# Mutations in a nanobody against an Elstera PepSY domain-containing protein

Target, a PepSY domain-containing protein from Elstera: MLRFASAALALTLIAGGASAATLCKPAATPVSEDSVREMLTGKGYKDLKFGKDDGCMEAKGHNAAGKRVEIYIDPANGQIVKVKGE

Starting nanobody, numbered sequentially along the chain: EVQLVESGGGLVQAGGFLRLSCELRGSTLSTSSMAWFRQAPGKEREFVAGMLGDLGRAEFVKGRFTISRDNAKSTVYLQMSSLKPEDTAIYFCARTKDGEFSVRPEDVAYWGRGTQVTVSS

In silico complex, binder last:
């Protein structure tokens, strides 16, 4: 019966906004993988393989100590937002 | 046991500055990933600034804030400038597991008790 009130809640269809639970948001012009690879290599990361996860650019590889890590990068600005060990 | 001891909070006028300190006890600062978070009334904790340990450096600041460390004093600093009323919050020092880092509060391993920053207009 809440037909009139329900119409106002149709805005819950803002599915893009609901993605606020993801770590990163999509970027209209994301940073390039090459620029991110150069930055991460300069920090001592190696064996990098790129993918996407949680809205972020994801790089899997090894840190300078040789531990396997997953690195999450904000595609809008190239900043590291998470480093997770395996 | 790992402990995080924050200090330096207080009341400050808009446009002013403040430096927060966080002493790390029970672990080595130079190899620790450290961060500052803040929580305004009625809001979720949000990332402010952070740095990776010796394996790399990532600084994520909200424009007007900078993070630094003094390994000899085992202390991390948050330098806050051009403060605005919306910066009013409890500021928490945070540490993740060794070798990890995250801007998400749910990934933090250790929290300080927090220090209140109040910015008046």
């Amino acid at each position: 019966m809440l037909r009139f009130a329900s119409a106002a809640l149709a805005l819950t269809l803002i599915a893009g906004g609901a993605s606020a639970a993801t770590l990163c948001k999509p970027a209209a012009t994301p940073v390039s993988e090459d620029s991110v690879r150069e930055m991460l290599t300069g920090k001592g990361y190696k064996d990098l393989k790129f993918g996407k996860d949680d809205g972020c650019m994801e790089a899997k590889g090894h840190n300078a100590a040789g531990k396997r890590v997953e690195i999450y990068i904000d595609p809008a600005n190239g900043q590291i937002v998470k480093v997770k060990g395996e | 046991e790992v402990q995080l001891v924050e200090s330096g909070g207080g009341l400050v006028q808009a446009g002013g500055f403040l430096r927060l300190s966080c002493e790390l006890r029970g672990s080595t600062l130079s190899t620790s990933s450290m961060a500052w978070f803040r929580q305004a009334p009625g809001k979720e904790r949000e990332f402010v600034a952070g740095m990776l340990g010796d394996l790399g450096r990532a600084e994520f600041v909200k424009g007007r804030f900078t993070i630094s460390r003094d390994n000899a004093k085992s202390t991390v600093y948050l330098q806050m400038s051009s403060l605005k009323p919306e910066d009013t919050a409890i500021y928490f020092c945070a540490r993740t597991k060794d070798g990890e880092f995250s801007v998400r509060p749910e990934d933090v391993a250790y929290w300080g008790r927090g220090t209140q920053v109040t910015v008046s207009s």

Every structure and binding outcome here comes from computation rather than experiment.

1. Q: Compare phenylalanine in place of Leu55, in the binder's CDR2, with the starting template: which is predicted to bind more tightly? A: The template. Leu55 only grazes the target, whereas Phe55 rests against target Val83 and makes a backbone hydrogen bond to target Tyr45. The binder shifts, and its Gly99 replaces Glu100 in bonding to target Gly85. These contacts do not explain the loss.

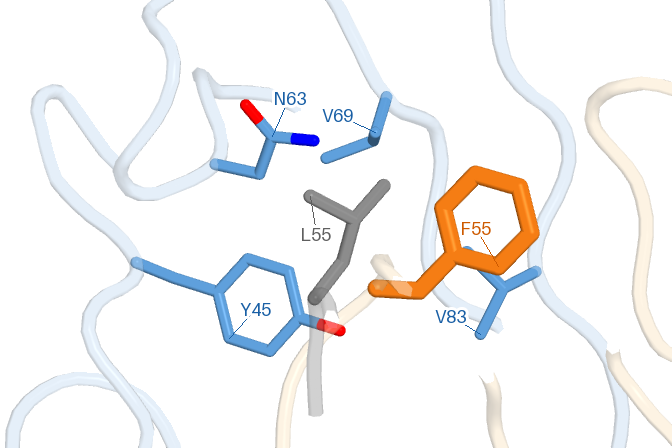
Phenylalanine (orange) in place of Leu55 (gray), with target Tyr45, Asn63, Val69 and Val83 in blue. Each close-up shows one of several predicted models, with close polar atoms joined by dashes; a bond that most other predictions lack is treated as absent in the text.

2. Q: Does tyrosine in place of Leu52, in CDR2, weaken or strengthen the modelled association? A: It weakens it. Leucine lightly brushes target Tyr45, Ile80 and Val83, while tyrosine settles against Ile80. Binder Leu55 gains contact with target Tyr45, but Glu100 loses its hydrogen bond to target Gly85, perhaps because the larger ring displaces the binder.

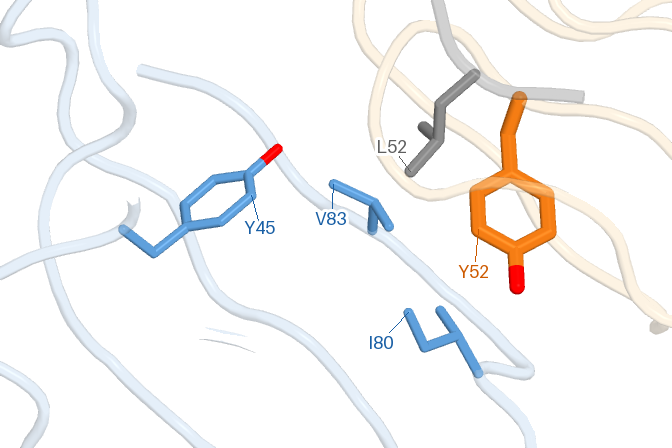
Tyrosine in place of Leu52, with target Tyr45, Ile80 and Val83.

3. Q: Does the design with leucine in place of Ala58, in CDR2, retain less predicted affinity than the template? A: No, it holds more, and becomes the template. Alanine just reaches target Lys43, and leucine finds no consistent partner as the binder repositions, so the contacts leave the gain unexplained.

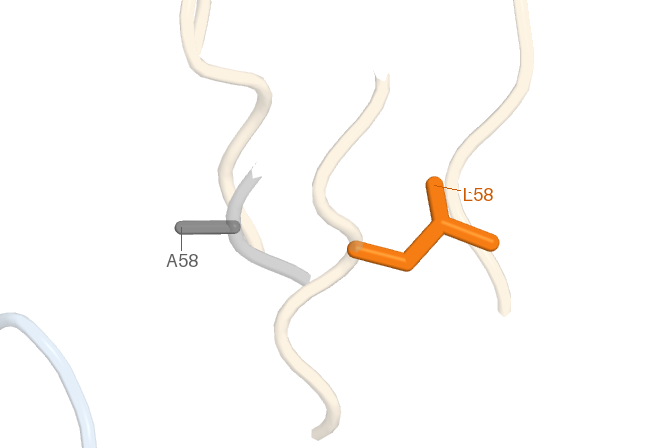
Leucine in place of Ala58, with no target residue near enough to draw.

4. Q: If I introduce glutamine in place of Leu55, does predicted binding go down? A: Yes, it drops. Both side chains skim target Tyr45, and glutamine also brushes target Asn63. The contacts change little, but a polar amide may suit the neighbourhood of an aromatic ring less well than leucine does.

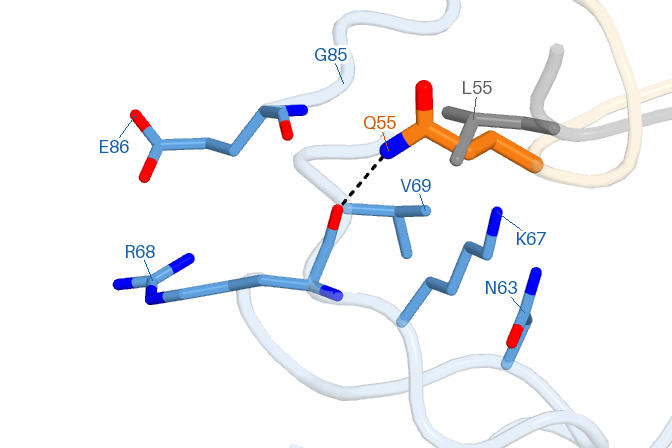
Glutamine in place of Leu55, with target Asn63, Lys67, Val69 and Gly85.

5. Q: How would you characterise the impact of aspartate in place of Glu100, in CDR3, on the modelled bound state? A: It is stabilised, and this design becomes the template, keeping Leu58. Glutamate lies against target Lys84, whereas aspartate hydrogen-bonds to the backbone of target Gly85. The shorter side chain may position the same negative charge better for that bond.

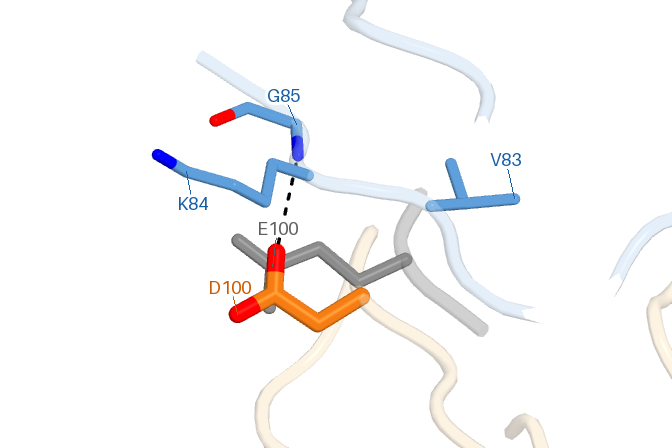
Aspartate in place of Glu100, with target Val83, Lys84 and Gly85.

6. Q: Suppose someone puts valine in place of Leu58. Is that an upgrade for predicted binding? A: No, a downgrade. In the current template, Leu58 sits against target Gln79, while valine only grazes target Ile80. The shorter side chain probably lacks the reach to cover this surface.

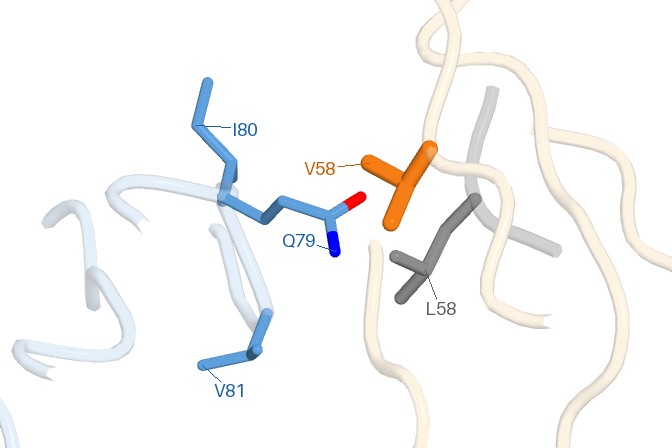
Valine in place of Leu58, with target Gln79, Ile80 and Val81.

7. Q: Compare glutamine in place of Leu55, now alongside Asp100, with the template: which is expected to bind more tightly? A: The template, by far. Leu55 now nestles against target Tyr45 and Ile80, whereas glutamine makes only glancing contact with target Lys43 and Tyr45. Having more hydrophobic contact to lose may explain why this mutation costs more than before.

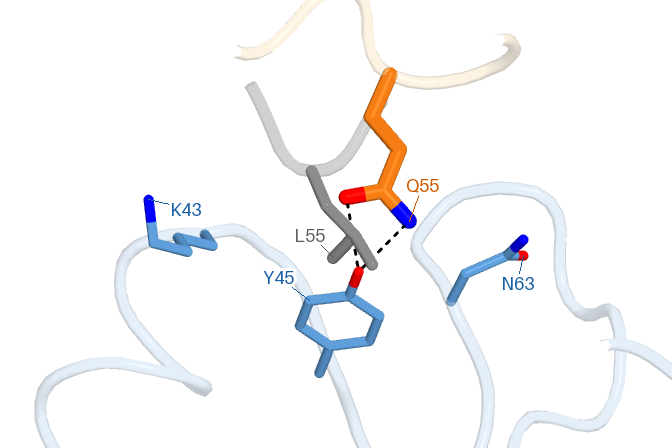
Glutamine in place of Leu55, with target Lys43, Tyr45 and Asn63.

8. Q: Does arginine in place of Leu55 weaken or strengthen the predicted association? A: It weakens it greatly. Arginine gives up target Tyr45 and Ile80 for faint contact with target Ala64 and Ala65, suggesting that the hydrophobic patch disfavours a long, charged side chain. The binder moves, and new contact between its framework Phe60 and target Gln79 does not compensate.

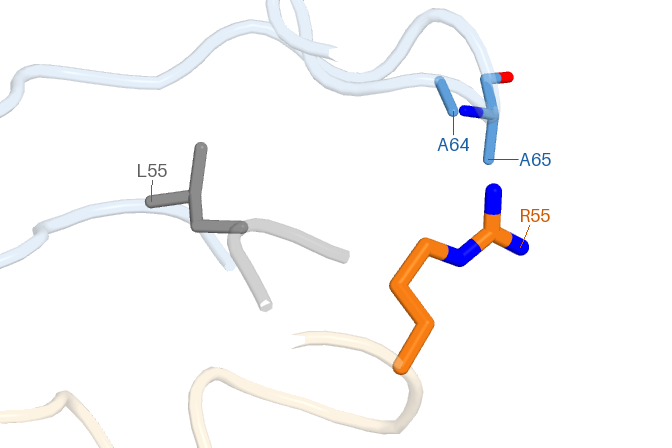
Arginine in place of Leu55, with target Ala64 and Ala65.

9. Q: Does the design with valine in place of Ser102, in CDR3, retain less computed affinity than the template? A: Yes, much less. Serine lightly touches target Val81 and Lys82, but with valine the binder cannot be placed reliably. A branched side chain might crowd this target strand, though there are no dependable contacts to confirm it.

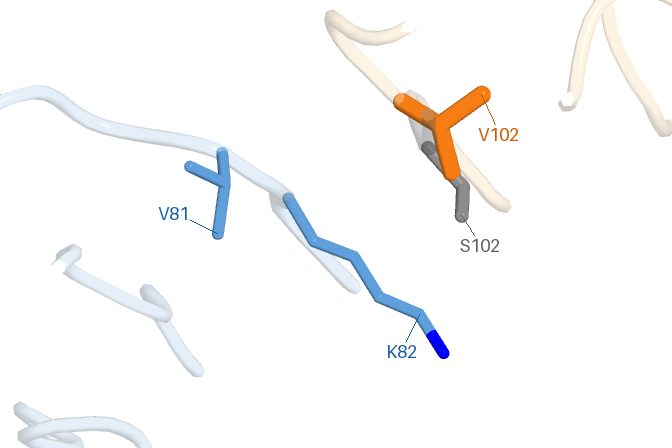
Valine in place of Ser102, with target Val81 and Lys82.

10. Q: How does leucine in place of Phe101, in CDR3, affect the modelled bound state? A: It is destabilised. Leucine keeps the backbone hydrogen bond and packing with target Val83 but loses target Val81, suggesting that the ring is better at spanning both valines. The binder also shifts, gaining some contacts elsewhere while its Asp100 loses the bond to target Gly85.

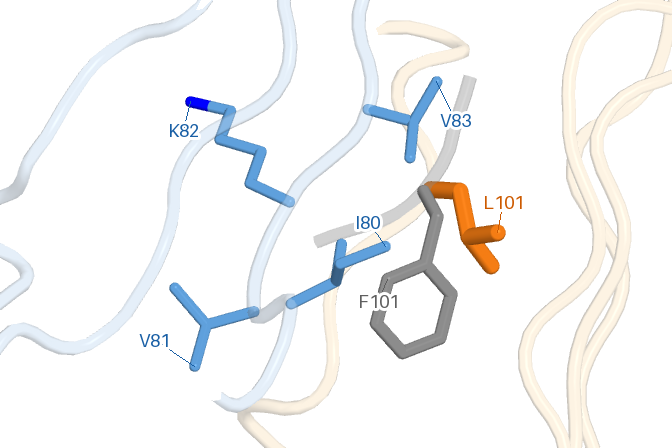
Leucine in place of Phe101, with target Ile80, Val81, Lys82 and Val83.

11. Q: If I introduce glutamate in place of Ser102, does predicted binding go down? A: Yes, sharply. Serine's light contact with target Val81 and Lys82 gives way to a complex too uncertain to interpret. An acid beside a lysine looks attractive, but this result and the valine one suggest there is room only for a small residue.

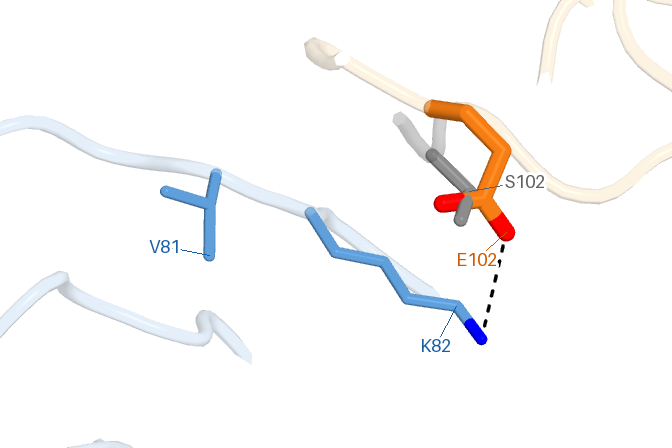
Glutamate in place of Ser102, with target Val81 and Lys82.

12. Q: Suppose someone puts phenylalanine in place of Leu58. Is that an upgrade for computed binding? A: No, a large downgrade. Contact moves from target Gln79 to Ile80, and the binder changes position. The rigid ring may not fit the arrangement that leucine allows.

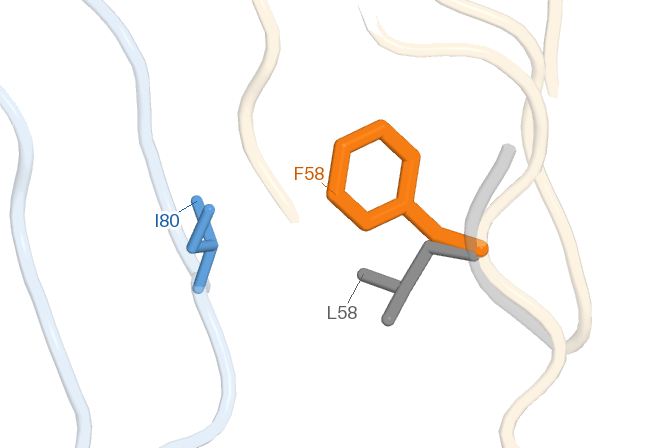
Phenylalanine in place of Leu58, with target Ile80.

13. Q: Compare glycine in place of Leu55 with the template: which is predicted to bind more tightly? A: The template, by a wide margin. Removing the side chain removes its contact with target Tyr45 and Ile80, and may also loosen the loop. The binder resettles with its Phe60 against target Gln79, while Gly55 has no lasting partner.

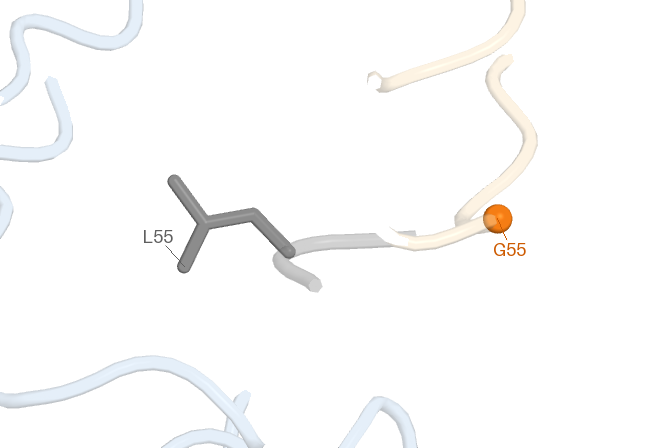
Glycine in place of Leu55, with no target residue near enough to draw.

14. Q: Does tryptophan in place of the binder's Asp54, in CDR2, weaken or strengthen the modelled association? A: It weakens it severely. Aspartate lies against target Tyr45 and hydrogen-bonds to it, while tryptophan merely skims target Asn63 and Lys67 in an altered pose. The lost bond and the added bulk are both plausible causes.

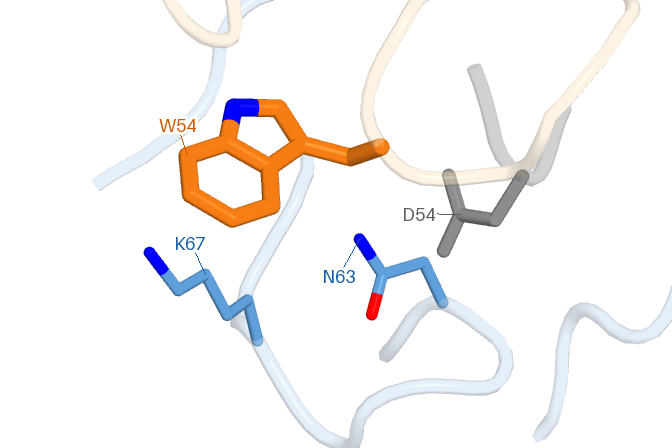
Tryptophan in place of binder Asp54, with target Asn63 and Lys67.

15. Q: Does the design with aspartate in place of Leu55 retain less predicted affinity than the template? A: Yes, far less. The binder shifts, and aspartate finds nothing stable to replace leucine's contact with target Tyr45 and Ile80. A carboxylate is costly to remove from water, which probably keeps it off this patch.

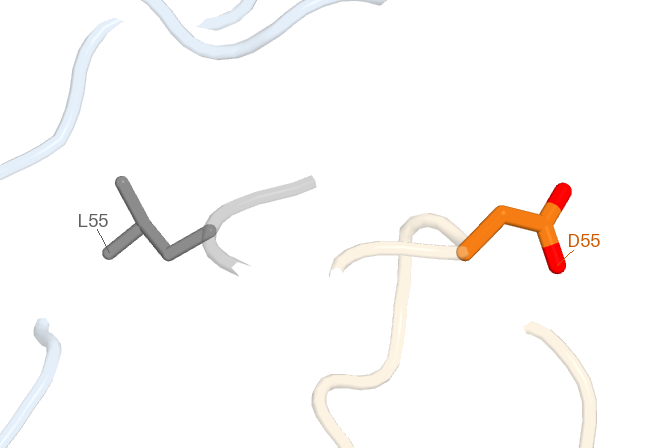
Aspartate in place of Leu55, with no target residue near enough to draw.

16. Q: If I introduce tryptophan in place of Leu58, does expected binding go down? A: Yes, steeply. Tryptophan loses leucine's contact with target Gln79 and only brushes target Ile80, while binder Phe60 meets Gln79 as the pose changes. As with phenylalanine, the ring seems too bulky here.

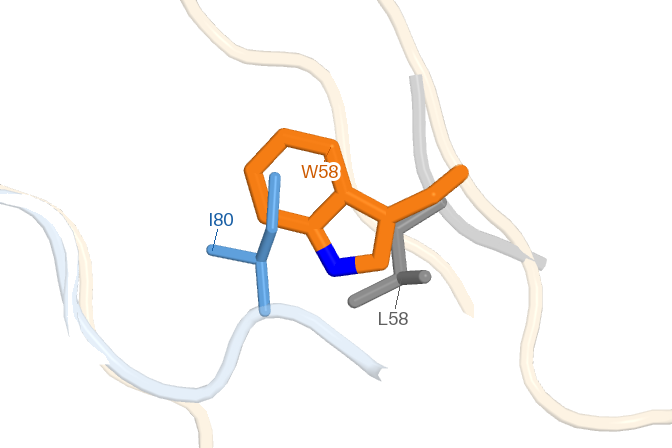
Tryptophan in place of Leu58, with target Ile80.

17. Q: How would you characterise the impact of tryptophan in place of Phe101 on the computed bound state? A: It is strongly destabilised. Phenylalanine covers target Val81 and Val83 and pairs with the backbone of the latter, whereas tryptophan yields no trustworthy bound arrangement. The larger ring may disrupt that pairing.

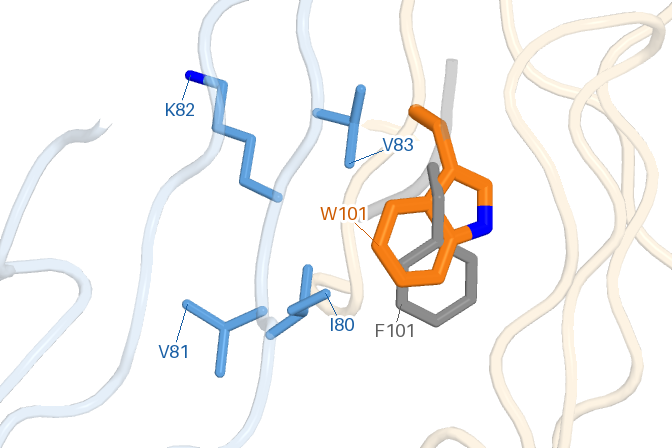
Tryptophan in place of Phe101, with target Ile80, Val81, Lys82 and Val83.

18. Q: Suppose someone puts glutamate in place of Gly99, in CDR3. Is that an upgrade for predicted binding? A: Yes, an upgrade, and the mutation is kept. Glycine grazes target Val83, Lys84 and Gly85, while glutamate has no persistent contact. Binder Leu55 gains contact with target Val69, so the benefit may be indirect, perhaps through a less flexible CDR3.

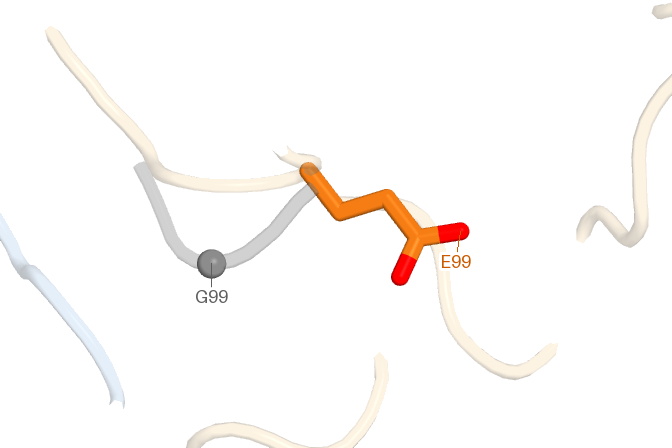
Glutamate in place of Gly99, with no target residue near enough to draw.

The best design overall carries Leu58, Glu99 and Asp100: EVQLVESGGGLVQAGGFLRLSCELRGSTLSTSSMAWFRQAPGKEREFVAGMLGDLGRLEFVKGRFTISRDNAKSTVYLQMSSLKPEDTAIYFCARTKDEDFSVRPEDVAYWGRGTQVTVSS

Its predicted binding is far better than the starting nanobody's, and its interface is modelled with moderate confidence.

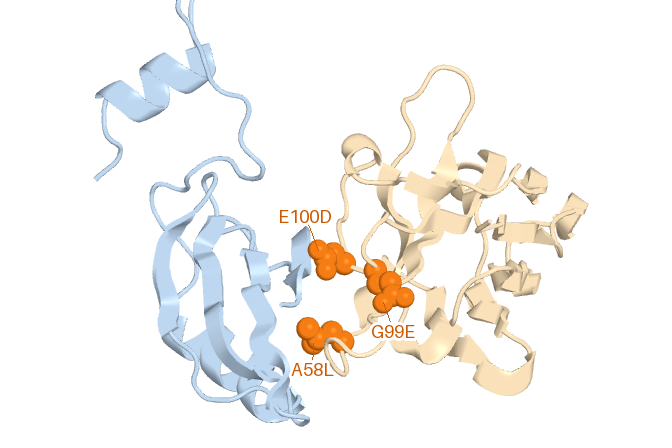
The whole final complex, with the target pale blue, the binder pale orange and the mutated side chains as orange spheres.

The predictions favour a CDR3 that pairs with the target strand from Val81 to Gly85. Binder Phe101 and Val103 make backbone hydrogen bonds to target Val83 and Val81 respectively, and binder Asp100 lies against target Lys84 while bonding to Gly85. Within this loop, glutamate is preferred to glycine at 99, aspartate to glutamate at 100, and phenylalanine to leucine or tryptophan at 101. Small serine at 102 fares far better than valine or glutamate.

In CDR2, they favour medium-sized aliphatic side chains. In the final model, binder Leu52 meets target Val83, Leu55 lies among target Lys67, Val69 and Val83 to Gly85, and Leu58 covers target Lys43, Tyr45 and Ile80. Framework Phe60 also rests on that isoleucine. The predictions argue against aromatic rings at binder positions 52, 54, 55 and 58, shorter side chains at 58, and glycine or polar and charged residues at 55.